Designing a minibinder for an MPN domain-containing protein

What does a large, greasy phenylalanine on the surface of a helix ask of a protein that wants to sit on it? The target here is an MPN domain-containing protein from Thermodesulfobacteriota, and such a phenylalanine lies at the centre of the chosen site. The partner is a 68-residue minibinder, altered step by step.

Target sequence: MLKITRNIVDEMIRHGRAAAPLEACGYLAEKDGVVCKCIAMKNIDASPVHYSMDPAQQFAAIRSCRAEGLTIRAVYHSHPETGAYPSAEDIKLAFDPAVSYVIVSLAESTPCINSFTIRDHAVFSEKIEIIGSTANARCGGVLRP
Starting binder sequence: MKRRYLYVLIPEGGSFRNPAPPVNKKTLTDAQLEFIARQFGYVVLRIPEDGDPAAAVRERLKKEGLLQ

Predicted starting complex, target first:
Amino acid sequence: MLKITRNIVDEMIRHGRAAAPLEACGYLAEKDGVVCKCIAMKNIDASPVHYSMDPAQQFAAIRSCRAEGLTIRAVYHSHPETGAYPSAEDIKLAFDPAVSYVIVSLAESTPCINSFTIRDHAVFSEKIEIIGSTANARCGGVLRP
Amino acid sequence: MKRRYLYVLIPEGGSFRNPAPPVNKKTLTDAQLEFIARQFGYVVLRIPEDGDPAAAVRERLKKEGLLQ
């Protein structure tokens, strides 16, 4: 289960919208089992259908997380035109079974966010629990059963 | 014909914590990447672009005695 605060979900969506039609990417970092920091990264591929991160930014993110007592919990990216499911290339490049792969789809007007773990090219859905939301701040498309 | 590579960062402790996704573009030379990665406790694994990153990581960890 991925536990994430509402403001971080909103940051991911905001980043994905700002980068569209290109894929956005970044890290989600947790403390005490709750994702509480979104680290937006530059997609150096500058592509609507794939992403890569600059190693210098990756190391800066790792350094920042270590200094703040945070752990990188997930890698996220956006799909501006397709659903919230990993592509064949996403699955091929997902080599770490210990992190979550979070995908934000902007294909519909209401964003859809799914989380997965990926092991030996097999995809497993992971539940998302949004923490700290209020009734009037609920996003109807963030998680749908 | 130029061979392209994926670059994978492997924590030296054998843990798959704080992984970076593979990169096929970088602003650093291989030597610079390796030097900086080591400062953060990572080893850089260079994989042909047509390879299998998950298999290559697993094989490297076995060779290092960090995985069965």

The phenylalanine is target F59. In the starting design, binder L9, L33, I36, A37 and F40 all lie against it. Around it, target P55 meets binder V23, K26 and L33, while a second aromatic, target F95, meets binder V8, P22, A54 and V57. At the edge, binder R58 forms a salt bridge with target D120. The site is thus mostly nonpolar, with charges at its rim.

Every effect below rests on how a structure prediction model scores the interface; the structures are computed too, and nothing has been measured. Whether any of these designs really binds is unknown. An arrow marks a replacement in the binder, and each variant is compared with the running best, which at first is the starting design.

What happens if the aromatic ring on helix 1 is cut back to a methyl group, F40->A?

Result: the predicted effect is negative, and the running best stays as it is. F40 lies against target F59 and R63, and its backbone hydrogen-bonds to target R66. The variant's own placement is too uncertain to read. The likely cost is the loss of a large nonpolar surface beside F59.

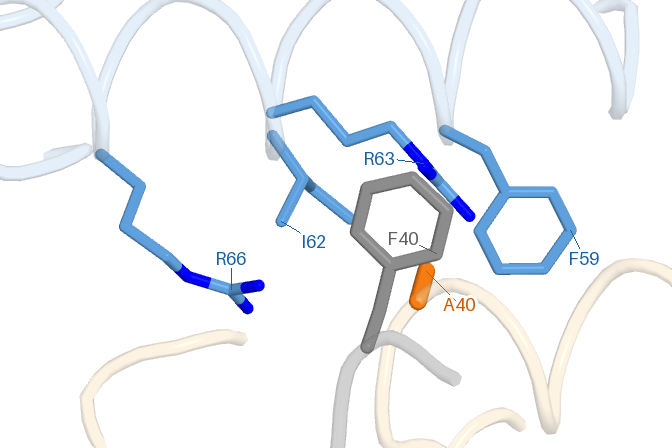
Close-up of F40->A, with the old side chain gray, the new one orange and target residues F59, I62, R63 and R66 blue. Here and below, any dashes link polar atoms that lie close in one sampled model; only those that persist from model to model count as bonds in the text.

Now consider the loop before helix 1. What do three larger nonpolar side chains do there, A20->V + V23->I + L28->F?

Result: this variant is predicted to strengthen binding, and it becomes the running best. F28 now rests firmly on target P55, which L28 only grazed. I23 keeps V23's contact with P55, V20 still makes only light contact with target Y27 and F95, and binder L6 gains a contact with target L93. Added nonpolar surface probably helps, though the three replacements cannot be ranked.

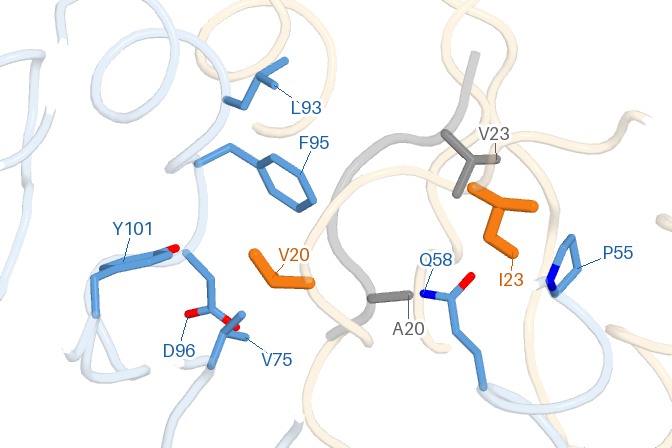
Close-up of A20->V and V23->I, with target residues P55, Q58, V75, L93, F95, D96 and Y101.

What if helix 1 takes a polar residue while the start of helix 2 takes two leucines, I36->Q + P53->L + A54->L?

Result: the variant is predicted to diminish binding, so it is not kept. Q36 still touches target F59, as I36 does. L53 gives up P53's contacts with target K92 and F95 for one with L93, while L54 holds F95 and adds D120 and H121. More contacts at position 54 do not rescue the group. A polar glutamine against a phenylalanine is one possible cost, but the three changes are not separated.

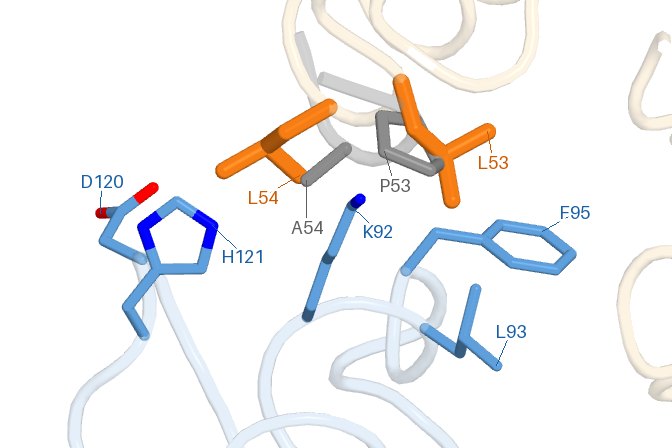
Close-up of P53->L and A54->L, with target residues K92, L93, F95, D120 and H121.

Can helix 1 carry more aromatic bulk, with an acid placed in the loop as well, F16->D + I36->W + A37->F?

Result: affinity is expected to be sharply reduced, and the running best stands. I36 and A37 both sit against target F59, while F16 has no lasting target contact. None of the new side chains can be placed reliably. Two larger rings side by side may simply be too big for this surface, though D16 may contribute too.

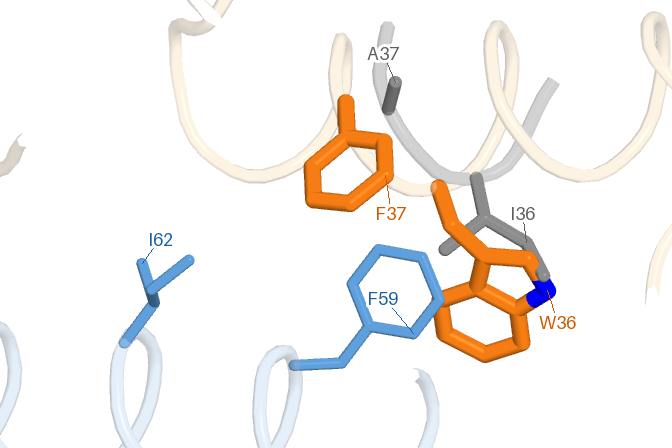
Close-up of A37->F and I36->W, with target residues F59 and I62.

Would a positive charge in the loop help, alongside two changes of nonpolar shape in the helices, P19->R + F40->L + P53->I?

Result: the predicted effect is negative, and nothing is carried forward. R19 does gain a salt bridge with target D96 and a contact with V99. Elsewhere, L40 loses F40's contact with target I62, I53 exchanges K92 and F95 for L93, and binder L6 and P22 both come away from L93. The new charge pair perhaps does not repay the lost nonpolar contact.

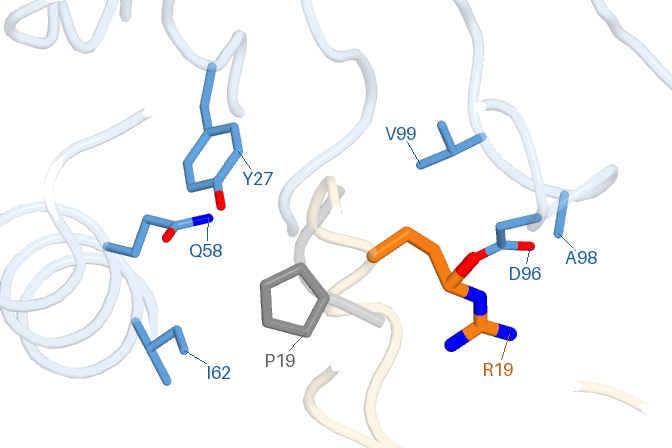
Close-up of P19->R, with target residues Y27, Q58, I62, D96, A98 and V99.

What does the leucine on helix 2 do by itself, A54->L?

Result: this single replacement is predicted to weaken binding by a large margin, and it is dropped. In the running best, A54 sits against target F95; the modelled position of L54 is not trustworthy. A plausible reading is that leucine is too large for a spot where alanine already meets the ring.

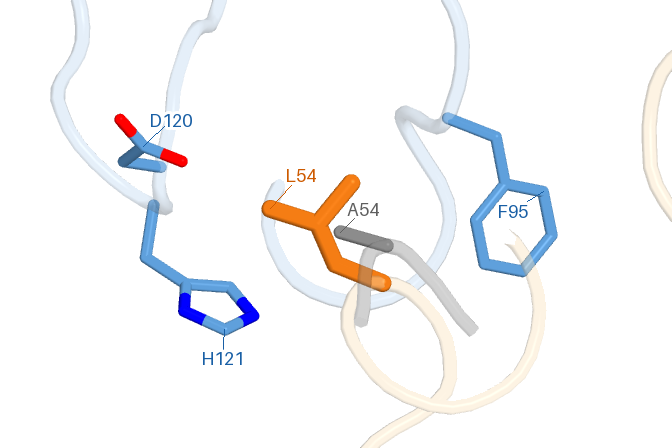
Close-up of A54->L, with target residues F95, D120 and H121.

What if one proline in the loop and one on helix 2 both become leucine, while helix 1 loses its ring, P21->L + F40->A + P53->L?

Result: the variant is predicted to boost binding greatly, and it becomes the running best. The whole binder shifts on the target. L21 leaves target M53 and V75 for Y27, and L53 keeps K92 and F95. A40 makes only light contact where F40 was well seated. The backbones of V20 and P22 now hydrogen-bond to target D96 and Q58, while A54 moves off F95 and E49 loses its backbone bond to K92. F40->A looked harmful alone in the starting design, so its effect seems to depend on its surroundings; the contacts do not show which replacement drives the gain.

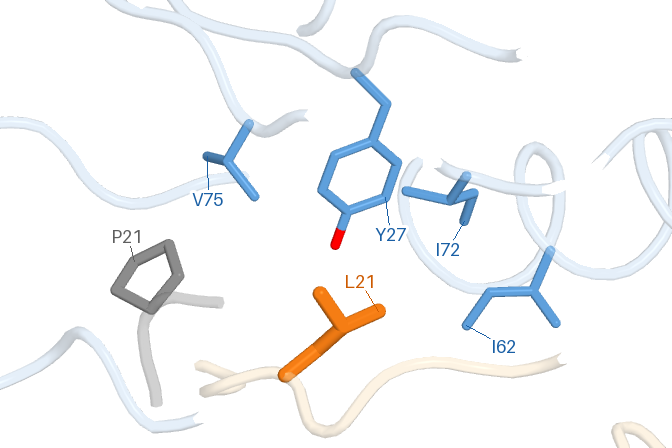
Close-up of P21->L, with the old binder laid onto the new pose and target residues Y27, I62, I72 and V75.

How does the loop take a swap of charge for ring, a ring with an added hydroxyl, and a new positive charge on helix 1, K26->F + F28->Y + Q39->R?

Result: affinity is expected to fall a long way, and the running best is unchanged. K26 and F28 both rest on target P55, and Q39 lies loosely near R66. The variant gives no dependable contacts to compare. Tyrosine's hydroxyl may be unwelcome against a proline, but any of the three could be responsible.

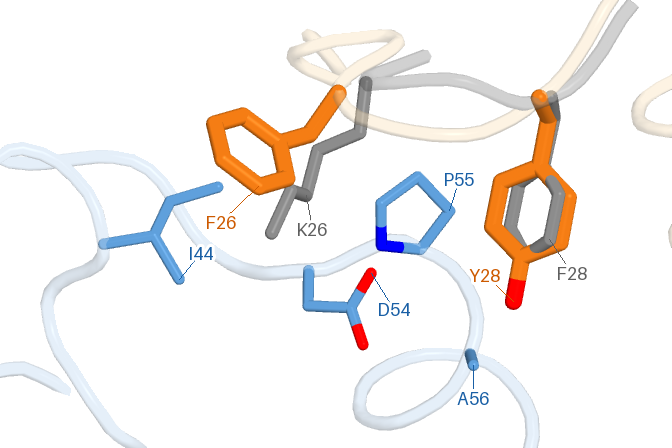
Close-up of K26->F and F28->Y, with target residues I44, D54, P55 and A56.

Is there room for the largest side chain on helix 1, L33->W?

Result: no, by the model's reckoning; the predicted effect is strongly negative, and L33 stays. L33 lies against target F59, and the tryptophan in its place has no reliable position. Since this replacement is made alone, the loss belongs to it, and excess size is the likeliest reason.

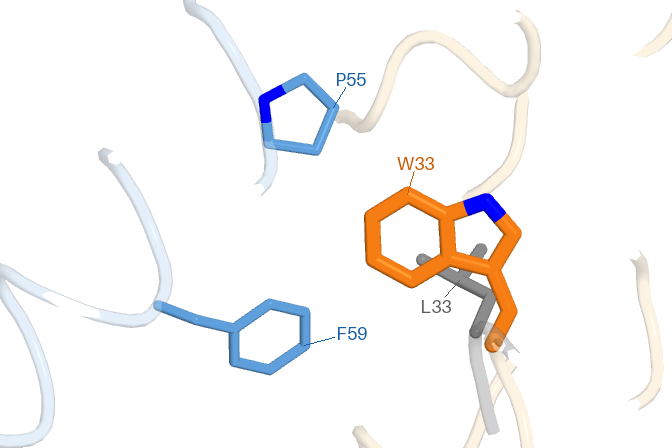
Close-up of L33->W, with target residues P55 and F59.

What if the same helix position turns polar while the loop changes at two places, R17->G + L21->F + L33->Q?

Result: the variant is predicted to weaken binding severely and is not kept. L21 meets target Y27, L33 meets F59, and R17 only skims G69 and T71. The new contacts cannot be read with confidence. Glutamine is a poor chemical match for F59, which may explain part of the loss.

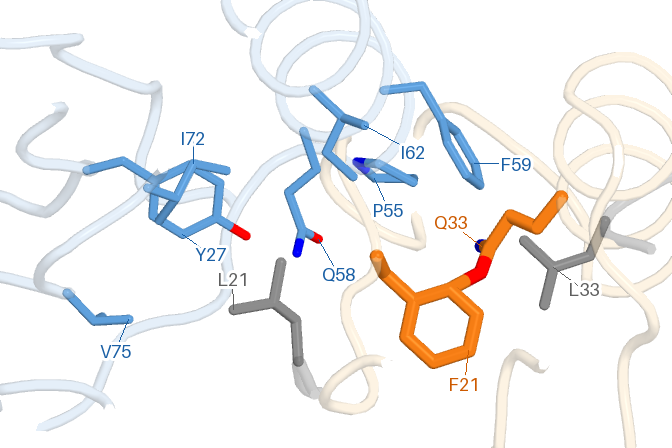
Close-up of L21->F and L33->Q, with the variant laid onto the earlier design's pose and target residues Y27, P55, Q58, F59, I62, I72 and V75.

What happens when the loop gains a positive charge and helix 2 has its own reversed, P19->R + G41->N + R58->E?

Result: binding is predicted to diminish greatly, so the running best remains. P19 sits against target I72 and V99, G41 lightly meets R66, and R58 holds its salt bridge with D120. No replacement has a clear position. An acid facing the acidic D120 should repel it, a probable but unisolated part of the loss.

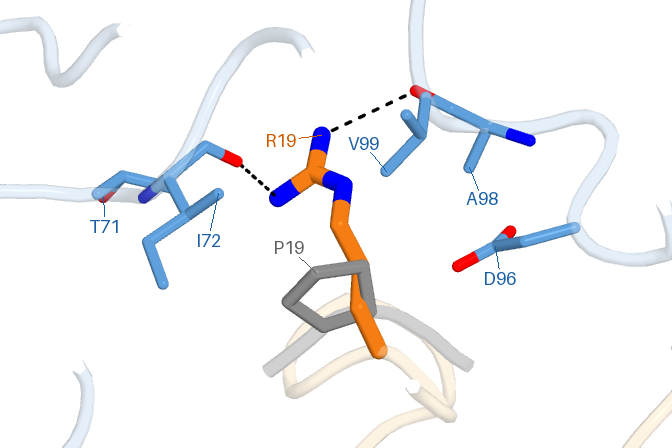
Close-up of P19->R, with target residues T71, I72, D96, A98 and V99.

Does the loop need an aromatic ring, or will a small branched side chain serve, F28->V?

Result: the replacement alone is expected to reduce affinity by a large amount, and F28 is retained. V28 loses the contact with target P55, and binder K26 lets go of P55 as well. Binder N24 gains a hydrogen bond to target S52 and A40 settles on F59, but these do not make up for it. Valine is probably too small to cover P55.

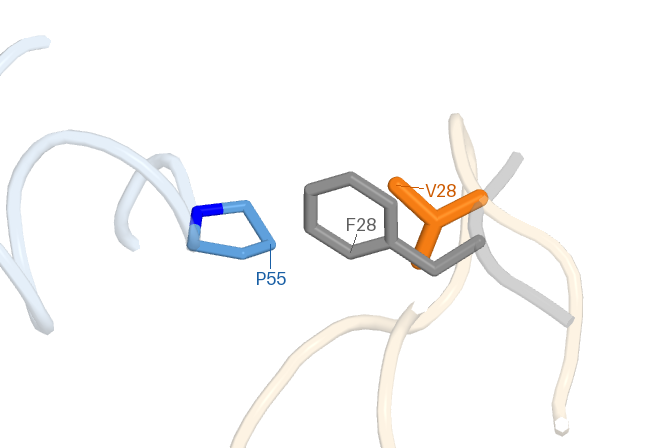
Close-up of F28->V, with target residue P55.

What if a strand leucine becomes polar, the loop proline becomes leucine and the helix 2 arginine loses its charge, L9->N + P19->L + R58->Q?

Result: the predicted effect is negative and large, and none of the three is carried forward. L9 lies on target F59, P19 on I72 and V99, and R58 pairs with D120. The variant's contacts are too uncertain to describe. Polar asparagine against F59 is a likely weakness, though not a proven culprit.

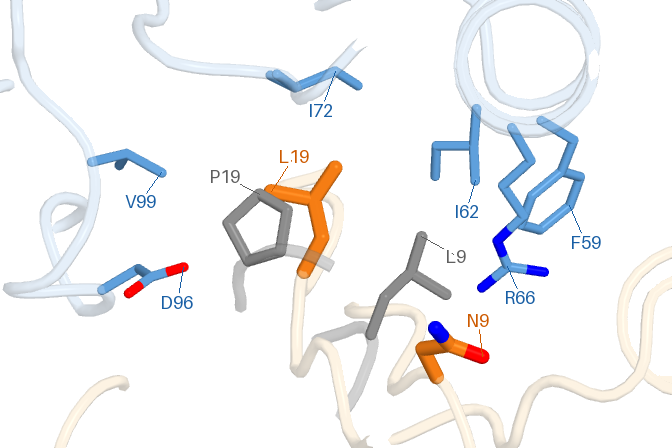
Close-up of P19->L and L9->N, with target residues F59, I62, R66, I72, D96 and V99.

Can the loop isoleucine be exchanged for a long, charged side chain, I23->K?

Result: this variant is predicted to weaken binding severely, and I23 stays. In the running best, I23 touches target P55, Q58 and F59. K23 cannot be placed reliably. The replacement is made alone, and a charge brought up to proline and phenylalanine is the probable fault.

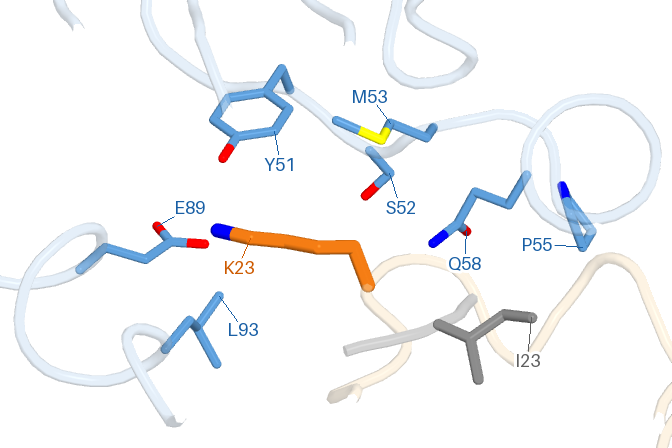
Close-up of I23->K, with the variant laid onto the earlier design's pose and target residues Y51, S52, M53, P55, Q58, E89 and L93.

How much do three conservative exchanges at the polar rim matter, N24->S + K26->R + R58->K?

Result: the predicted effect is close to nil, and the running best is kept. S24 has looser contacts than N24, which sits on target I44 and S52. R26 keeps P55 and adds I44. K58 has no lasting contact, so the salt bridge with D120 disappears. That bridge may be worth little by itself, or R26 may offset its loss.

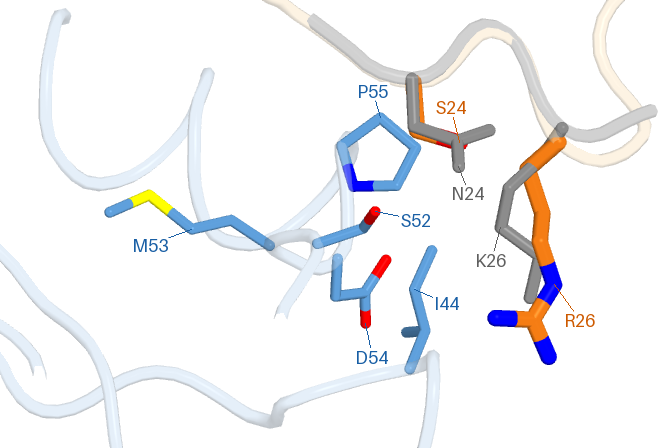
Close-up of N24->S and K26->R, with target residues I44, S52, M53, D54 and P55.

What does leucine do on helix 2 now that the binder sits differently, A54->L?

Result: here it is predicted to strengthen binding, and the variant becomes the running best. A54 only brushes target H121, whereas L54 rests on it properly. The same replacement failed when A54 was against F95; with that contact gone, there is probably room for the larger nonpolar side chain.

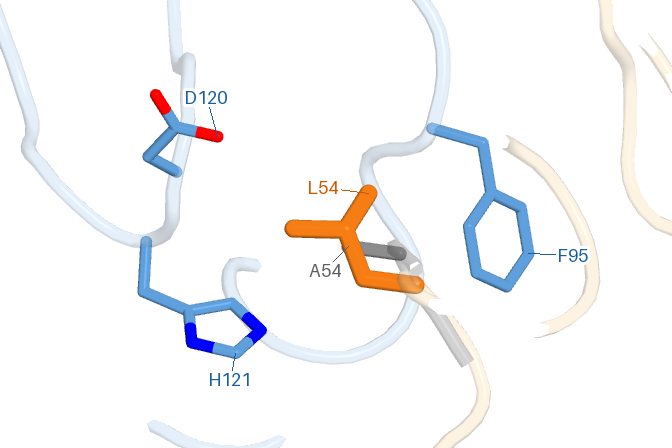
Close-up of A54->L, with target residues F95, D120 and H121.

Finally, does the loop arginine matter, R17->P?

Result: hardly at all; affinity is expected to stay about the same, and R17 remains. Both side chains make only slight contact with target T71, so there is presumably little here to gain or lose.

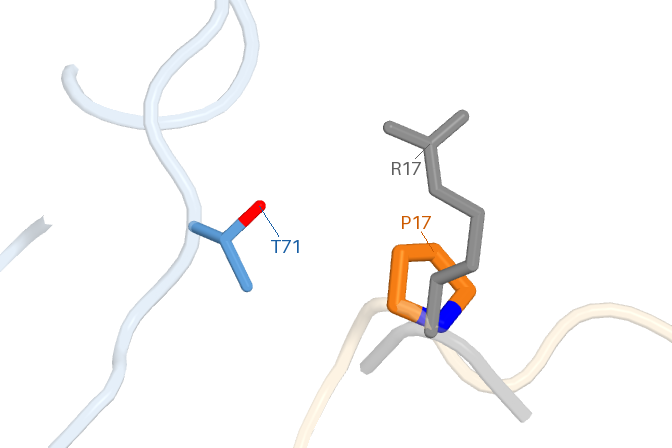
Close-up of R17->P, with target residue T71.

The overall best is therefore the design carrying A20->V + P21->L + V23->I + L28->F + F40->A + P53->L + A54->L, predicted to bind far more strongly than the starting design.

Final binder sequence: MKRRYLYVLIPEGGSFRNPVLPINKKTFTDAQLEFIARQAGYVVLRIPEDGDLLAAVRERLKKEGLLQ

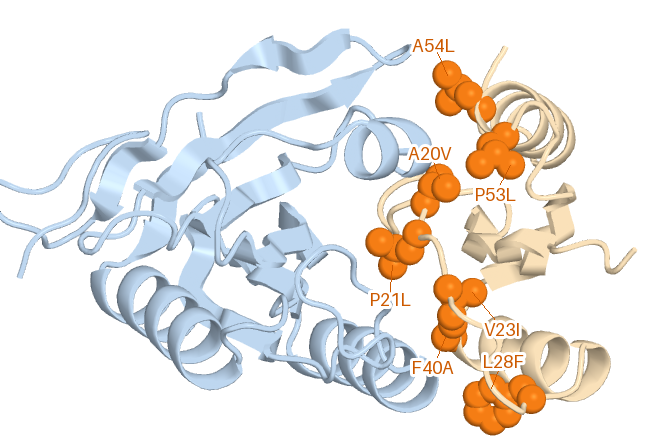
The whole final complex, with the target pale blue, the binder pale orange and the side chains that differ from the start shown as orange spheres.

What does this target want from a binder? The predictions favor a nonpolar surface of the right size over target P55 and F59. Binder position 23 suits isoleucine and not lysine, position 28 suits phenylalanine and not valine, and position 33 suits leucine and not tryptophan; each of those failures comes from a single replacement. Polar residues at 9, 33 and 36, and larger rings at 36 and 37, appear only in losing groups, so avoiding them is sensible but less certain.

Around target F95, K92 and H121, leucines at binder positions 53 and 54 are favored in the final pose. Leucine at 54 fails in the earlier pose, so a replacement that loses once may deserve another trial after the binder moves. Position 40 teaches the same caution: alanine loses alone but belongs to a winning group later.

At the rim, a positive charge at binder position 58 suits target D120, although the salt bridge itself may not be essential; glutamate and glutamine there occur only in losing groups. Proline at 19 is the safer choice beside target I72 and V99, again on grouped evidence. Position 17 seems free to vary, at least between arginine and proline.